# Mutational analysis of a minibinder against a *Gryllus longicercus* odorant binding protein

The target was an odorant binding protein from *Gryllus longicercus*.

Target sequence: MEYYTAVLLAVLFVAVYSGTQRDVKYSVDIGVVFLQECKKQFPGAEPKDIQLYSASNDTKCFLHCYFEKKGIMTGHTAHEDTVMKFINPDGRRKFIDENKWRKDVRNCVTISKRDCVCDTAHVYYLCVLESISRNEKVQRNNSTT

Starting binder sequence: NPEFQRRLRLIRRKIRRLIRELARRSDLSRAEIIERVQILVEADVRPNLFLLLFSNVDRPKSELREIAEEFMDRVEEIIEEEVDEIL

Backbone model:
Amino acid sequence: MEYYTAVLLAVLFVAVYSGTQRDVKYSVDIGVVFLQECKKQFPGAEPKDIQLYSASNDTKCFLHCYFEKKGIMTGHTAHEDTVMKFINPDGRRKFIDENKWRKDVRNCVTISKRDCVCDTAHVYYLCVLESISRNEKVQRNNSTT
Amino acid sequence: NPEFQRRLRLIRRKIRRLIRELARRSDLSRAEIIERVQILVEADVRPNLFLLLFSNVDRPKSELREIAEEFMDRVEEIIEEEVDEIL
């Protein structure tokens, strides 16, 4: 009985800890596969250009390919919920103004729409990055008083 | 890997700034500061990791996984180092 109890506790601890570590490692492993698959499809994609408005079409299409594989986009449709899962998983980080962050991400969904899915993905990426930076700055300022 | 070190320097600078801003609040414990830094810096960590891996995309998958794991480990170490230094 004591042996089985100790084994059960060890298994539960390992499962909880390994689940957290496995989720991070699994996310990285899948992300690497997606990057390499999308690079094969768009071999002209250039990492140095991705944050520039003048990014090449291959770079923009690579980004759309990656976003589709990650579930961030489907066609022209960008999904705010996938981004919000990184920011506030399960709503447990209560100090974040989630409604403000979500509203700004939703605005990026709206303003990023273009005729081409590649252009849409690129504008969405730049918009979300800027939104994150802006929301972080506001939160720092609100915490100083 | 110079890209690795460059991305870490950007993250460290952000972490220092966040810790200093949060430390001015007398109502936050050390643990609460660490938690808030981890959450806030995540928004910078993921894009920087993406760019780091993309810059090395032609390397073997096993090497990319090692780069990613080391980068994430270094970010966690940097948070602890900077909290210890500033607090």
């Amino acid at each position: 009985m004591e042996y089985y109890t100790a084994v059960l506790l060890a298994v539960l601890f390992v499962a909880v800890y390994s689940g957290t570590q496995r989720d991070v490692k699994y996310s990285v492993d899948i992300g690497v596969v997606f990057l390499q698959e999308c690079k094969k499809q768009f071999p002209g994609a250039e990492p140095k250009d991705i944050q520039l408005y003048s990014a090449s079409n291959d770079t923009k299409c690579f980004l759309h390919c990656y976003f589709e594989k990650k579930g961030i986009m489907t066609g022209h449709t960008a999904h705010e919920d996938t981004v919000m899962k990184f920011i506030n998983p399960d709503g447990r980080r209560k100090f974040i103004d989630e409604n403000k962050w979500r509203k700004d991400v939703r605005n990026c969904v709206t303003i990023s729409k273009r005729d081409c899915v590649c252009d849409t993905a690129h504008v969405y990426y730049l918009c979300v990055l800027e939104s994150i930076s802006r929301n972080e700055k506001v939160q720092r300022n609100n915490s100083t008083t | 890997n110079p890209e690795f070190q460059r991305r870490l320097r950007l993250i460290r600078r952000k972490i220092r700034r966040l810790i200093r801003e949060l430390a001015r609040r007398s109502d936050l414990s050390r643990a609460e500061i660490i938690e808030r830094v981890q959450i806030l810096v995540e928004a910078d960590v993921r894009p920087n990791l993406f760019l780091l891996l993309f810059s090395n995309v032609d390397r073997p998958k096993s090497e990319l996984r090692e780069i990613a794991e080391e980068f994430m480990d270094r970010v966690e170490e940097i948070i602890e180092e900077e909290v210890d230094e500033i607090l």

All structures and effects on binding described here were computed, and none was tested by experiment.

## 1. Position 46

The first step changed R to L at position 46, in helix 2 of the binder, where arginine rested against target F86. The mutation was predicted to be harmful and was dropped. Leucine still packed against F86, suggesting that arginine's length or polar tip offered something that hydrophobic contact alone could not replace.

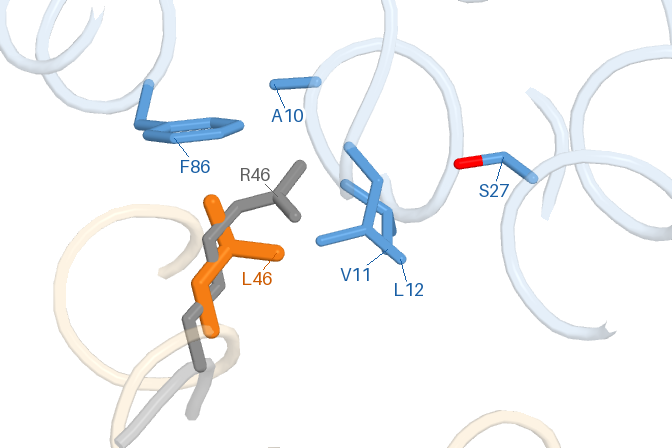
R to L at position 46 near target F86, with the old side chain in gray, the new one in orange and target residues in blue. These views use one predicted model apiece and draw its polar contacts as dashes; the text goes by what most predictions agree on, which may be fewer bonds.

## 2. Position 36

Binder R36, also in helix 2, lay against target F95. With R to F at position 36, predicted affinity fell sharply, so arginine stayed. No reliable binding arrangement emerged, leaving it unclear why a second aromatic ring was unfavorable here.

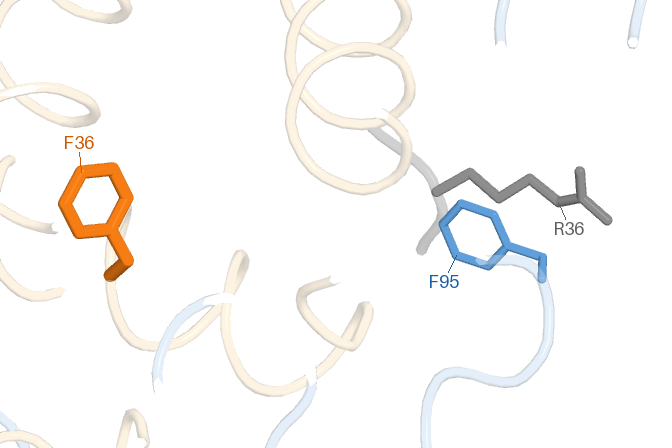
R to F at position 36 beside target F95, with the variant superimposed on the parent's pose.

## 3. Position 54

This step changed F to I at position 54, where the ring reached from helix 2 to target A45, E46, P47, I50 and F62. Predicted binding was weaker, and the parent sequence was kept.

In a shifted pose, isoleucine gained target L35 but lost A45 and E46. Binder D58 formed a salt bridge with target K39, while binder F50 lost its packing against target L35, I50 and F62. The smaller, branched side chain probably filled the site less well and unsettled its neighbor.

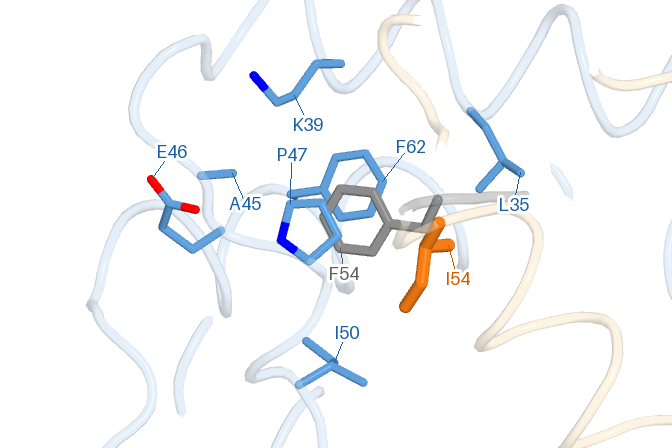
F to I at position 54, with target L35, K39, A45, E46, P47, I50 and F62.

## 4. Position 61

In helix 3, binder K61 lay across target V32 and V33. Changing K to W at position 61 was predicted to destabilize the complex severely and was not retained. The variant could not be placed with confidence. A rigid indole may have been too bulky for a surface that accommodated lysine's flexible chain.

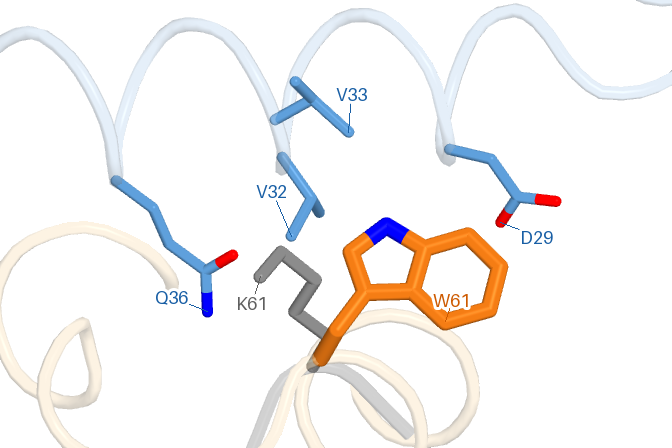
K to W at position 61, with target D29, V32, V33 and Q36.

## 5. Position 50

The mutation F to I at position 50 replaced a helix 2 residue surrounded by target L35, I50, F62, L63 and Y66. The variant was predicted to bind much worse and was discarded. Its placement on the target was uncertain. This hydrophobic pocket probably needed the reach and flat face of a ring, which isoleucine lacks.

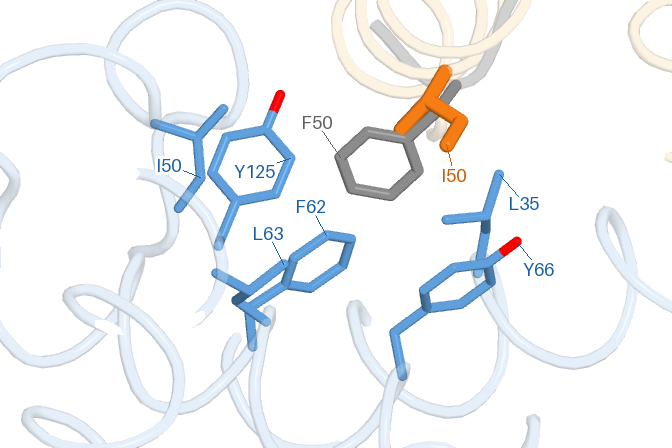
F to I at position 50 among target L35, I50, F62, L63, Y66 and Y125.

## 6. Position 72

Binder M72, in helix 3, had no consistent contact with the target. With M to H at position 72, predicted affinity rose, and the variant became the parent sequence. Histidine only grazed target V24 and V28. It may have extended the edge of the interface, although such light contacts did not fully explain the gain.

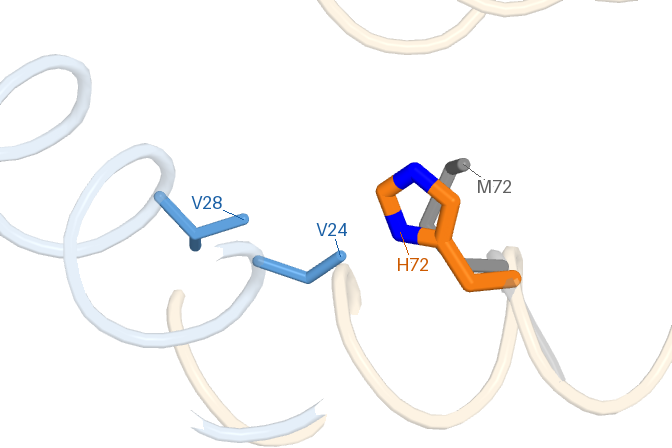
M to H at position 72 near target V24 and V28.

## 7. Position 53

This step changed L to Y at position 53, a helix 2 site in light contact with target V32 and L35. Predicted binding was far weaker, so leucine remained. No dependable pose was obtained. The space between binder and target may have been too tight or too nonpolar for a large ring bearing a hydroxyl.

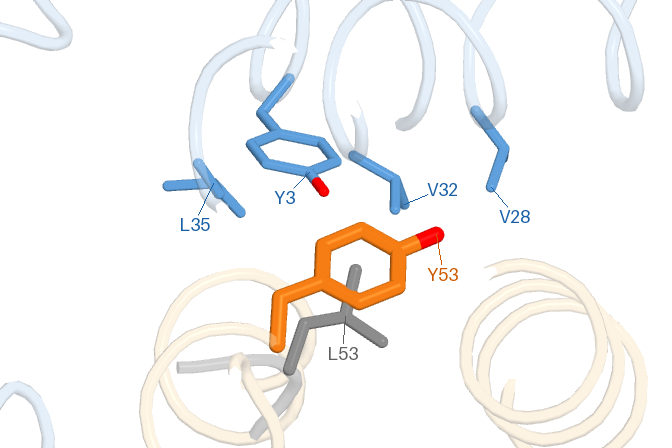
L to Y at position 53, with target V28, V32 and L35.

## 8. Position 60

Binder P60, in the loop before helix 3, brushed target Q36. The mutation P to D at position 60 was predicted to be very harmful and was set aside. The modeled complex was poorly defined. Because proline restricts the backbone, its removal may have loosened a loop whose backbone hydrogen-bonded to target Q36, though the added charge could also have contributed.

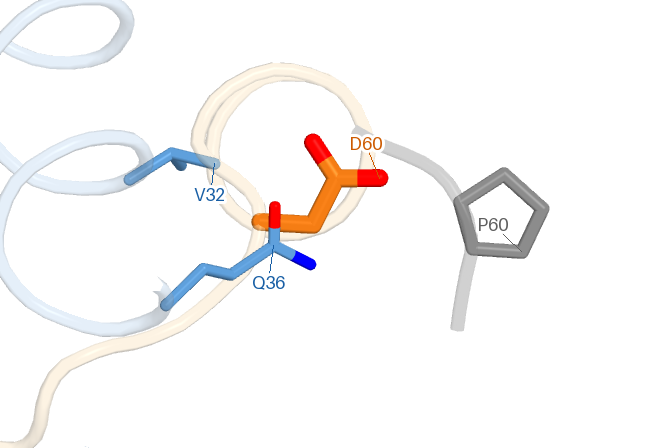
P to D at position 60 near target V32 and Q36, with the variant superimposed on the parent's pose.

## 9. Position 51

The mutation L to N at position 51 altered a helix 2 residue that made glancing contact with target I50, Q51 and Y125. Predicted affinity fell steeply, and the parent sequence stood.

Asparagine kept only a faint contact with target I50, the binder shifted, and binder S55 came away from target P47. Leucine may have provided a nonpolar rim for the hydrophobic patch; asparagine is also less favorable in helices.

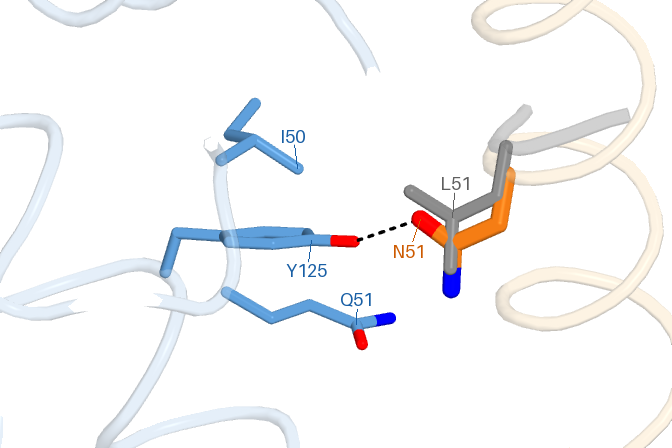
L to N at position 51, with target I50, Q51 and Y125.

## 10. Position 54

Changing F to Y at position 54 added a hydroxyl to the ring nestled among target A45, E46, P47, I50 and F62. This was predicted to destabilize the complex greatly, and phenylalanine was kept. No trustworthy arrangement was found. Together with step 3, the result suggested a site closely matched to phenylalanine, perhaps without room or a partner for a buried hydroxyl.

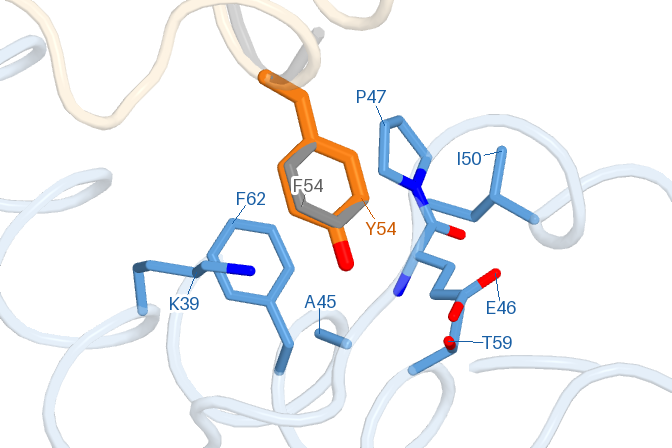
F to Y at position 54 among target A45, E46, P47, I50, T59 and F62.

## 11. Position 50

In the parent sequence, binder F50 contacted target L35, I50, F62, L63, Y66 and Y125. With F to K at position 50, the design was predicted to bind far worse and was not pursued. It had no well-defined pose. Burying a charge among these residues would probably be costly, and lysine, like isoleucine in step 5, could not supply aromatic packing.

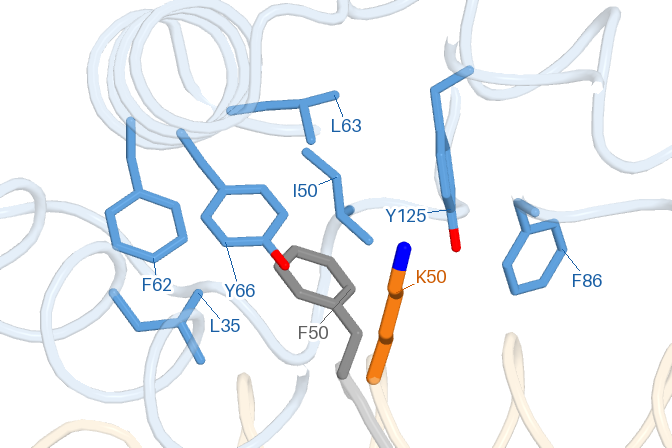
F to K at position 50, with target L35, I50, F62, L63, Y66 and Y125.

## 12. Position 57

This step changed V to F at position 57 in the binder loop. Valine sat against target L35, Q36 and K39, and its backbone hydrogen-bonded to Q36. The mutation was predicted to be strongly harmful and was rejected. The binder's placement became unreliable, possibly because the larger side chain pushed the loop away from the target helix.

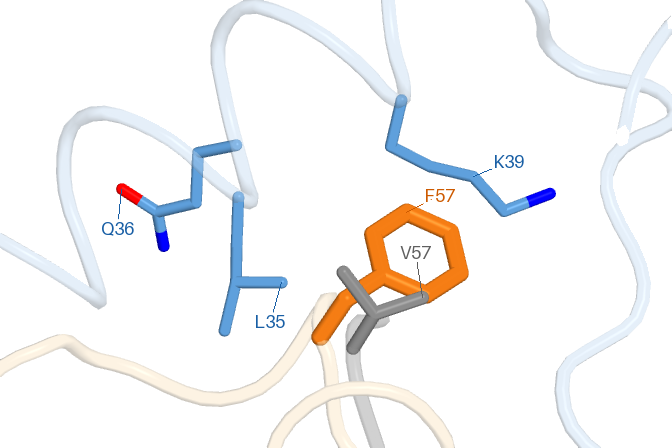
V to F at position 57 beside target L35, Q36 and K39.

## 13. Position 47

Binder P47, within helix 2, packed against target L129. The mutation P to H at position 47 was predicted to stabilize the complex and joined H72 in the parent sequence.

Histidine kept the L129 contact and both packed against and hydrogen-bonded to target Y125. Elsewhere, the backbone of binder L40 gained a hydrogen bond to target R93, and binder E42 formed a salt bridge with target R92. A polar ring probably suited the tyrosine, and removing proline may also have relaxed the helix.

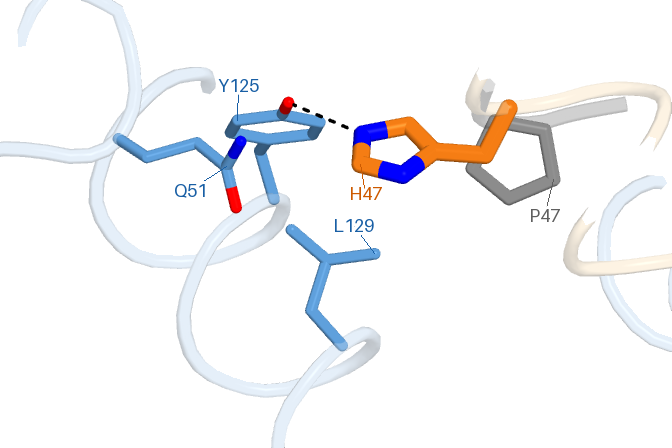
P to H at position 47, with target Q51, Y125 and L129.

## 14. Position 44

Binder D44, in helix 2, held its negative charge close to that of target E136. With D to S at position 44, predicted binding was stronger, and serine was carried forward.

Serine touched target I132 and E136 only lightly. The pose shifted, and the bonds to target R92 and R93 gained in step 13 were lost. Relief of charge repulsion seemed to outweigh those losses.

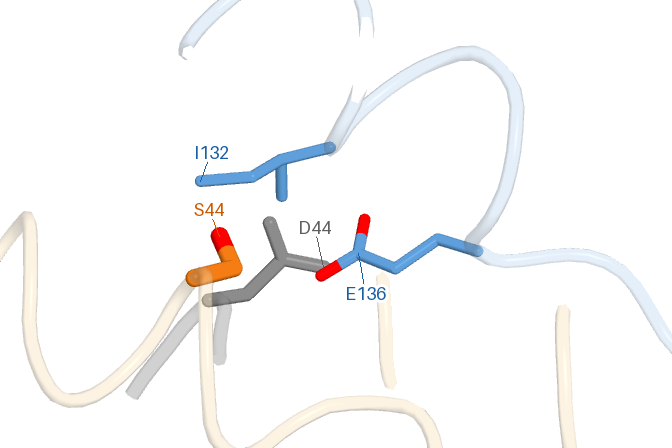
D to S at position 44 near target I132 and E136.

## 15. Position 42

The mutation E to G at position 42 removed a helix 2 side chain that now formed a salt bridge with target R93. It was predicted to be helpful and entered the parent sequence.

Glycine made no persistent target contact. However, binder R17 gained a salt bridge with target E136, binder L18 packed against the same residue, and binder E35 met target F95. The benefit was probably indirect, perhaps arising from a small backbone adjustment that let helices 1 and 2 sit closer to the target.

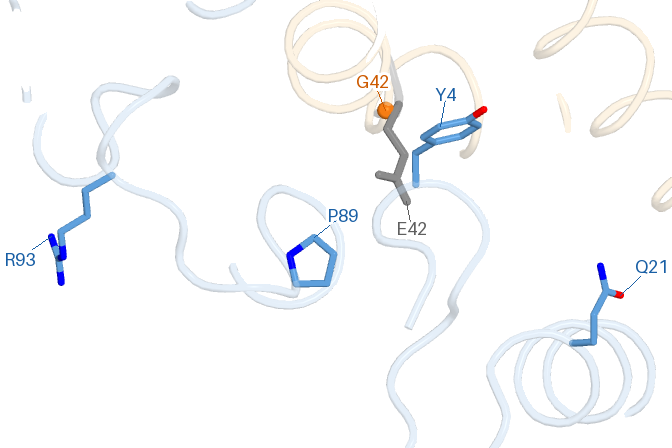
E to G at position 42, with target P89 and R93.

## 16. Position 47

Binder H47 hydrogen-bonded to target Y125 and packed against both Y125 and L129. After a change of H to M at position 47, predicted affinity fell markedly, so histidine was retained.

Methionine only skimmed those two residues. Binder I39 and F50 gained packing against target R93 and L63, respectively, but the contacts acquired in step 15 disappeared. Since methionine suits helices well, the advantage of histidine over proline probably depended on its interaction with Y125 and not simply on a more regular helix.

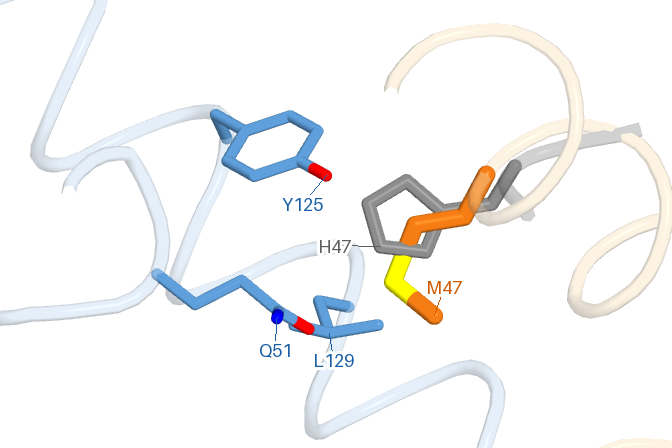
H to M at position 47, with target Q51, Y125 and L129.

## 17. Position 44

This step changed S to E at position 44, where serine by now hydrogen-bonded to target E136. The variant was predicted to bind much worse and was dropped.

Glutamate put a negative charge back beside E136. The binder moved, and its R17, L18 and E35 lost their contacts from step 15. Both acidic residues had thus fared worse than serine, consistent with electrostatic repulsion.

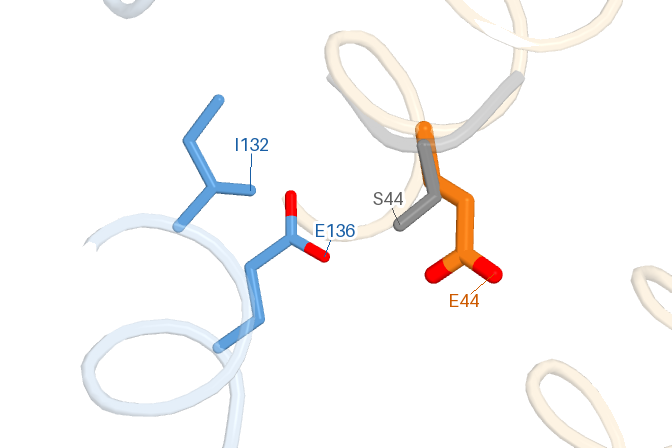
S to E at position 44 near target I132 and E136.

## 18. Position 61

Binder K61 lay along target V32, V33 and Q36 and hydrogen-bonded to Q36. With K to G at position 61, predicted binding was weaker, and lysine stayed.

Glycine made only marginal contact with target V32 and Q36. In the altered pose, binder I39, L40 and L64 gained packing against target R93, F95 and Q36, respectively, while the step 15 contacts were again lost. Taken with step 4, this suggested that the site preferred a long, flexible side chain to either a bulky ring or none.

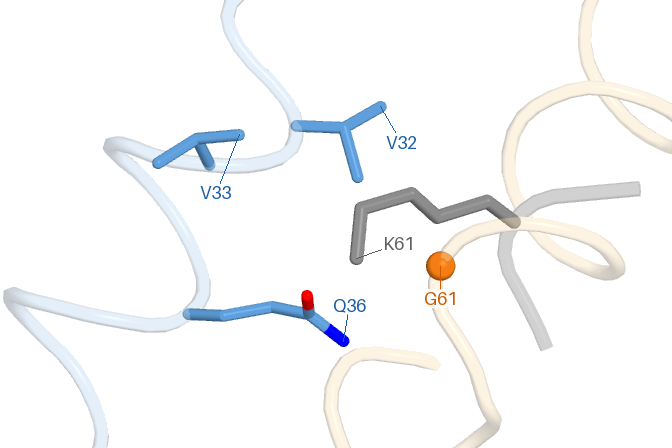
K to G at position 61, with target V32, V33 and Q36.

## Final design

The best design came from step 15 and was predicted to bind far better than the starting sequence. It combined E to G at position 42, D to S at position 44, P to H at position 47 and M to H at position 72.

Final binder sequence: NPEFQRRLRLIRRKIRRLIRELARRSDLSRAEIIERVQILVGASVRHNLFLLLFSNVDRPKSELREIAEEFHDRVEEIIEEEVDEIL

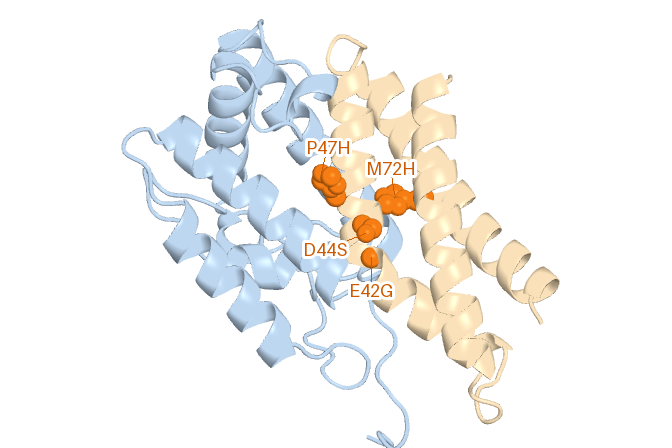
The final complex, with the target in pale blue, the binder in pale orange and side chains that differ from the start as orange spheres.

## What the predictions favored

The predictions favored phenylalanine at binder positions 50 and 54, filling the hydrophobic region formed by target L35, P47, I50, F62 and Y66, with leucines alongside at binder positions 51 and 53. Along the target helix bearing V32 and Q36, they favored a compact valine at binder position 57, proline at 60 and a long, flexible lysine at 61. Binder H72 extended this face to target V24.

On the other side of the interface, the preferred binder residues were a hydrogen-bonding ring at 47 for target Y125 and a small, neutral hydrogen-bond donor at 44 for target E136, which also paired with binder K14 and R17. Arginine was preferred to the hydrophobic replacements tried at binder positions 36 and 46, even beside target phenylalanines. Glycine at 42 was favored despite the loss of a salt bridge.

The changes to avoid, according to these models, were negative charge at binder position 44, loss of the ring at 47, 50 or 54, a hydroxyl on the ring at 54, a small polar residue at 51, aspartate at 60, glycine at 61, and bulky aromatic side chains at 36, 53, 57 or 61.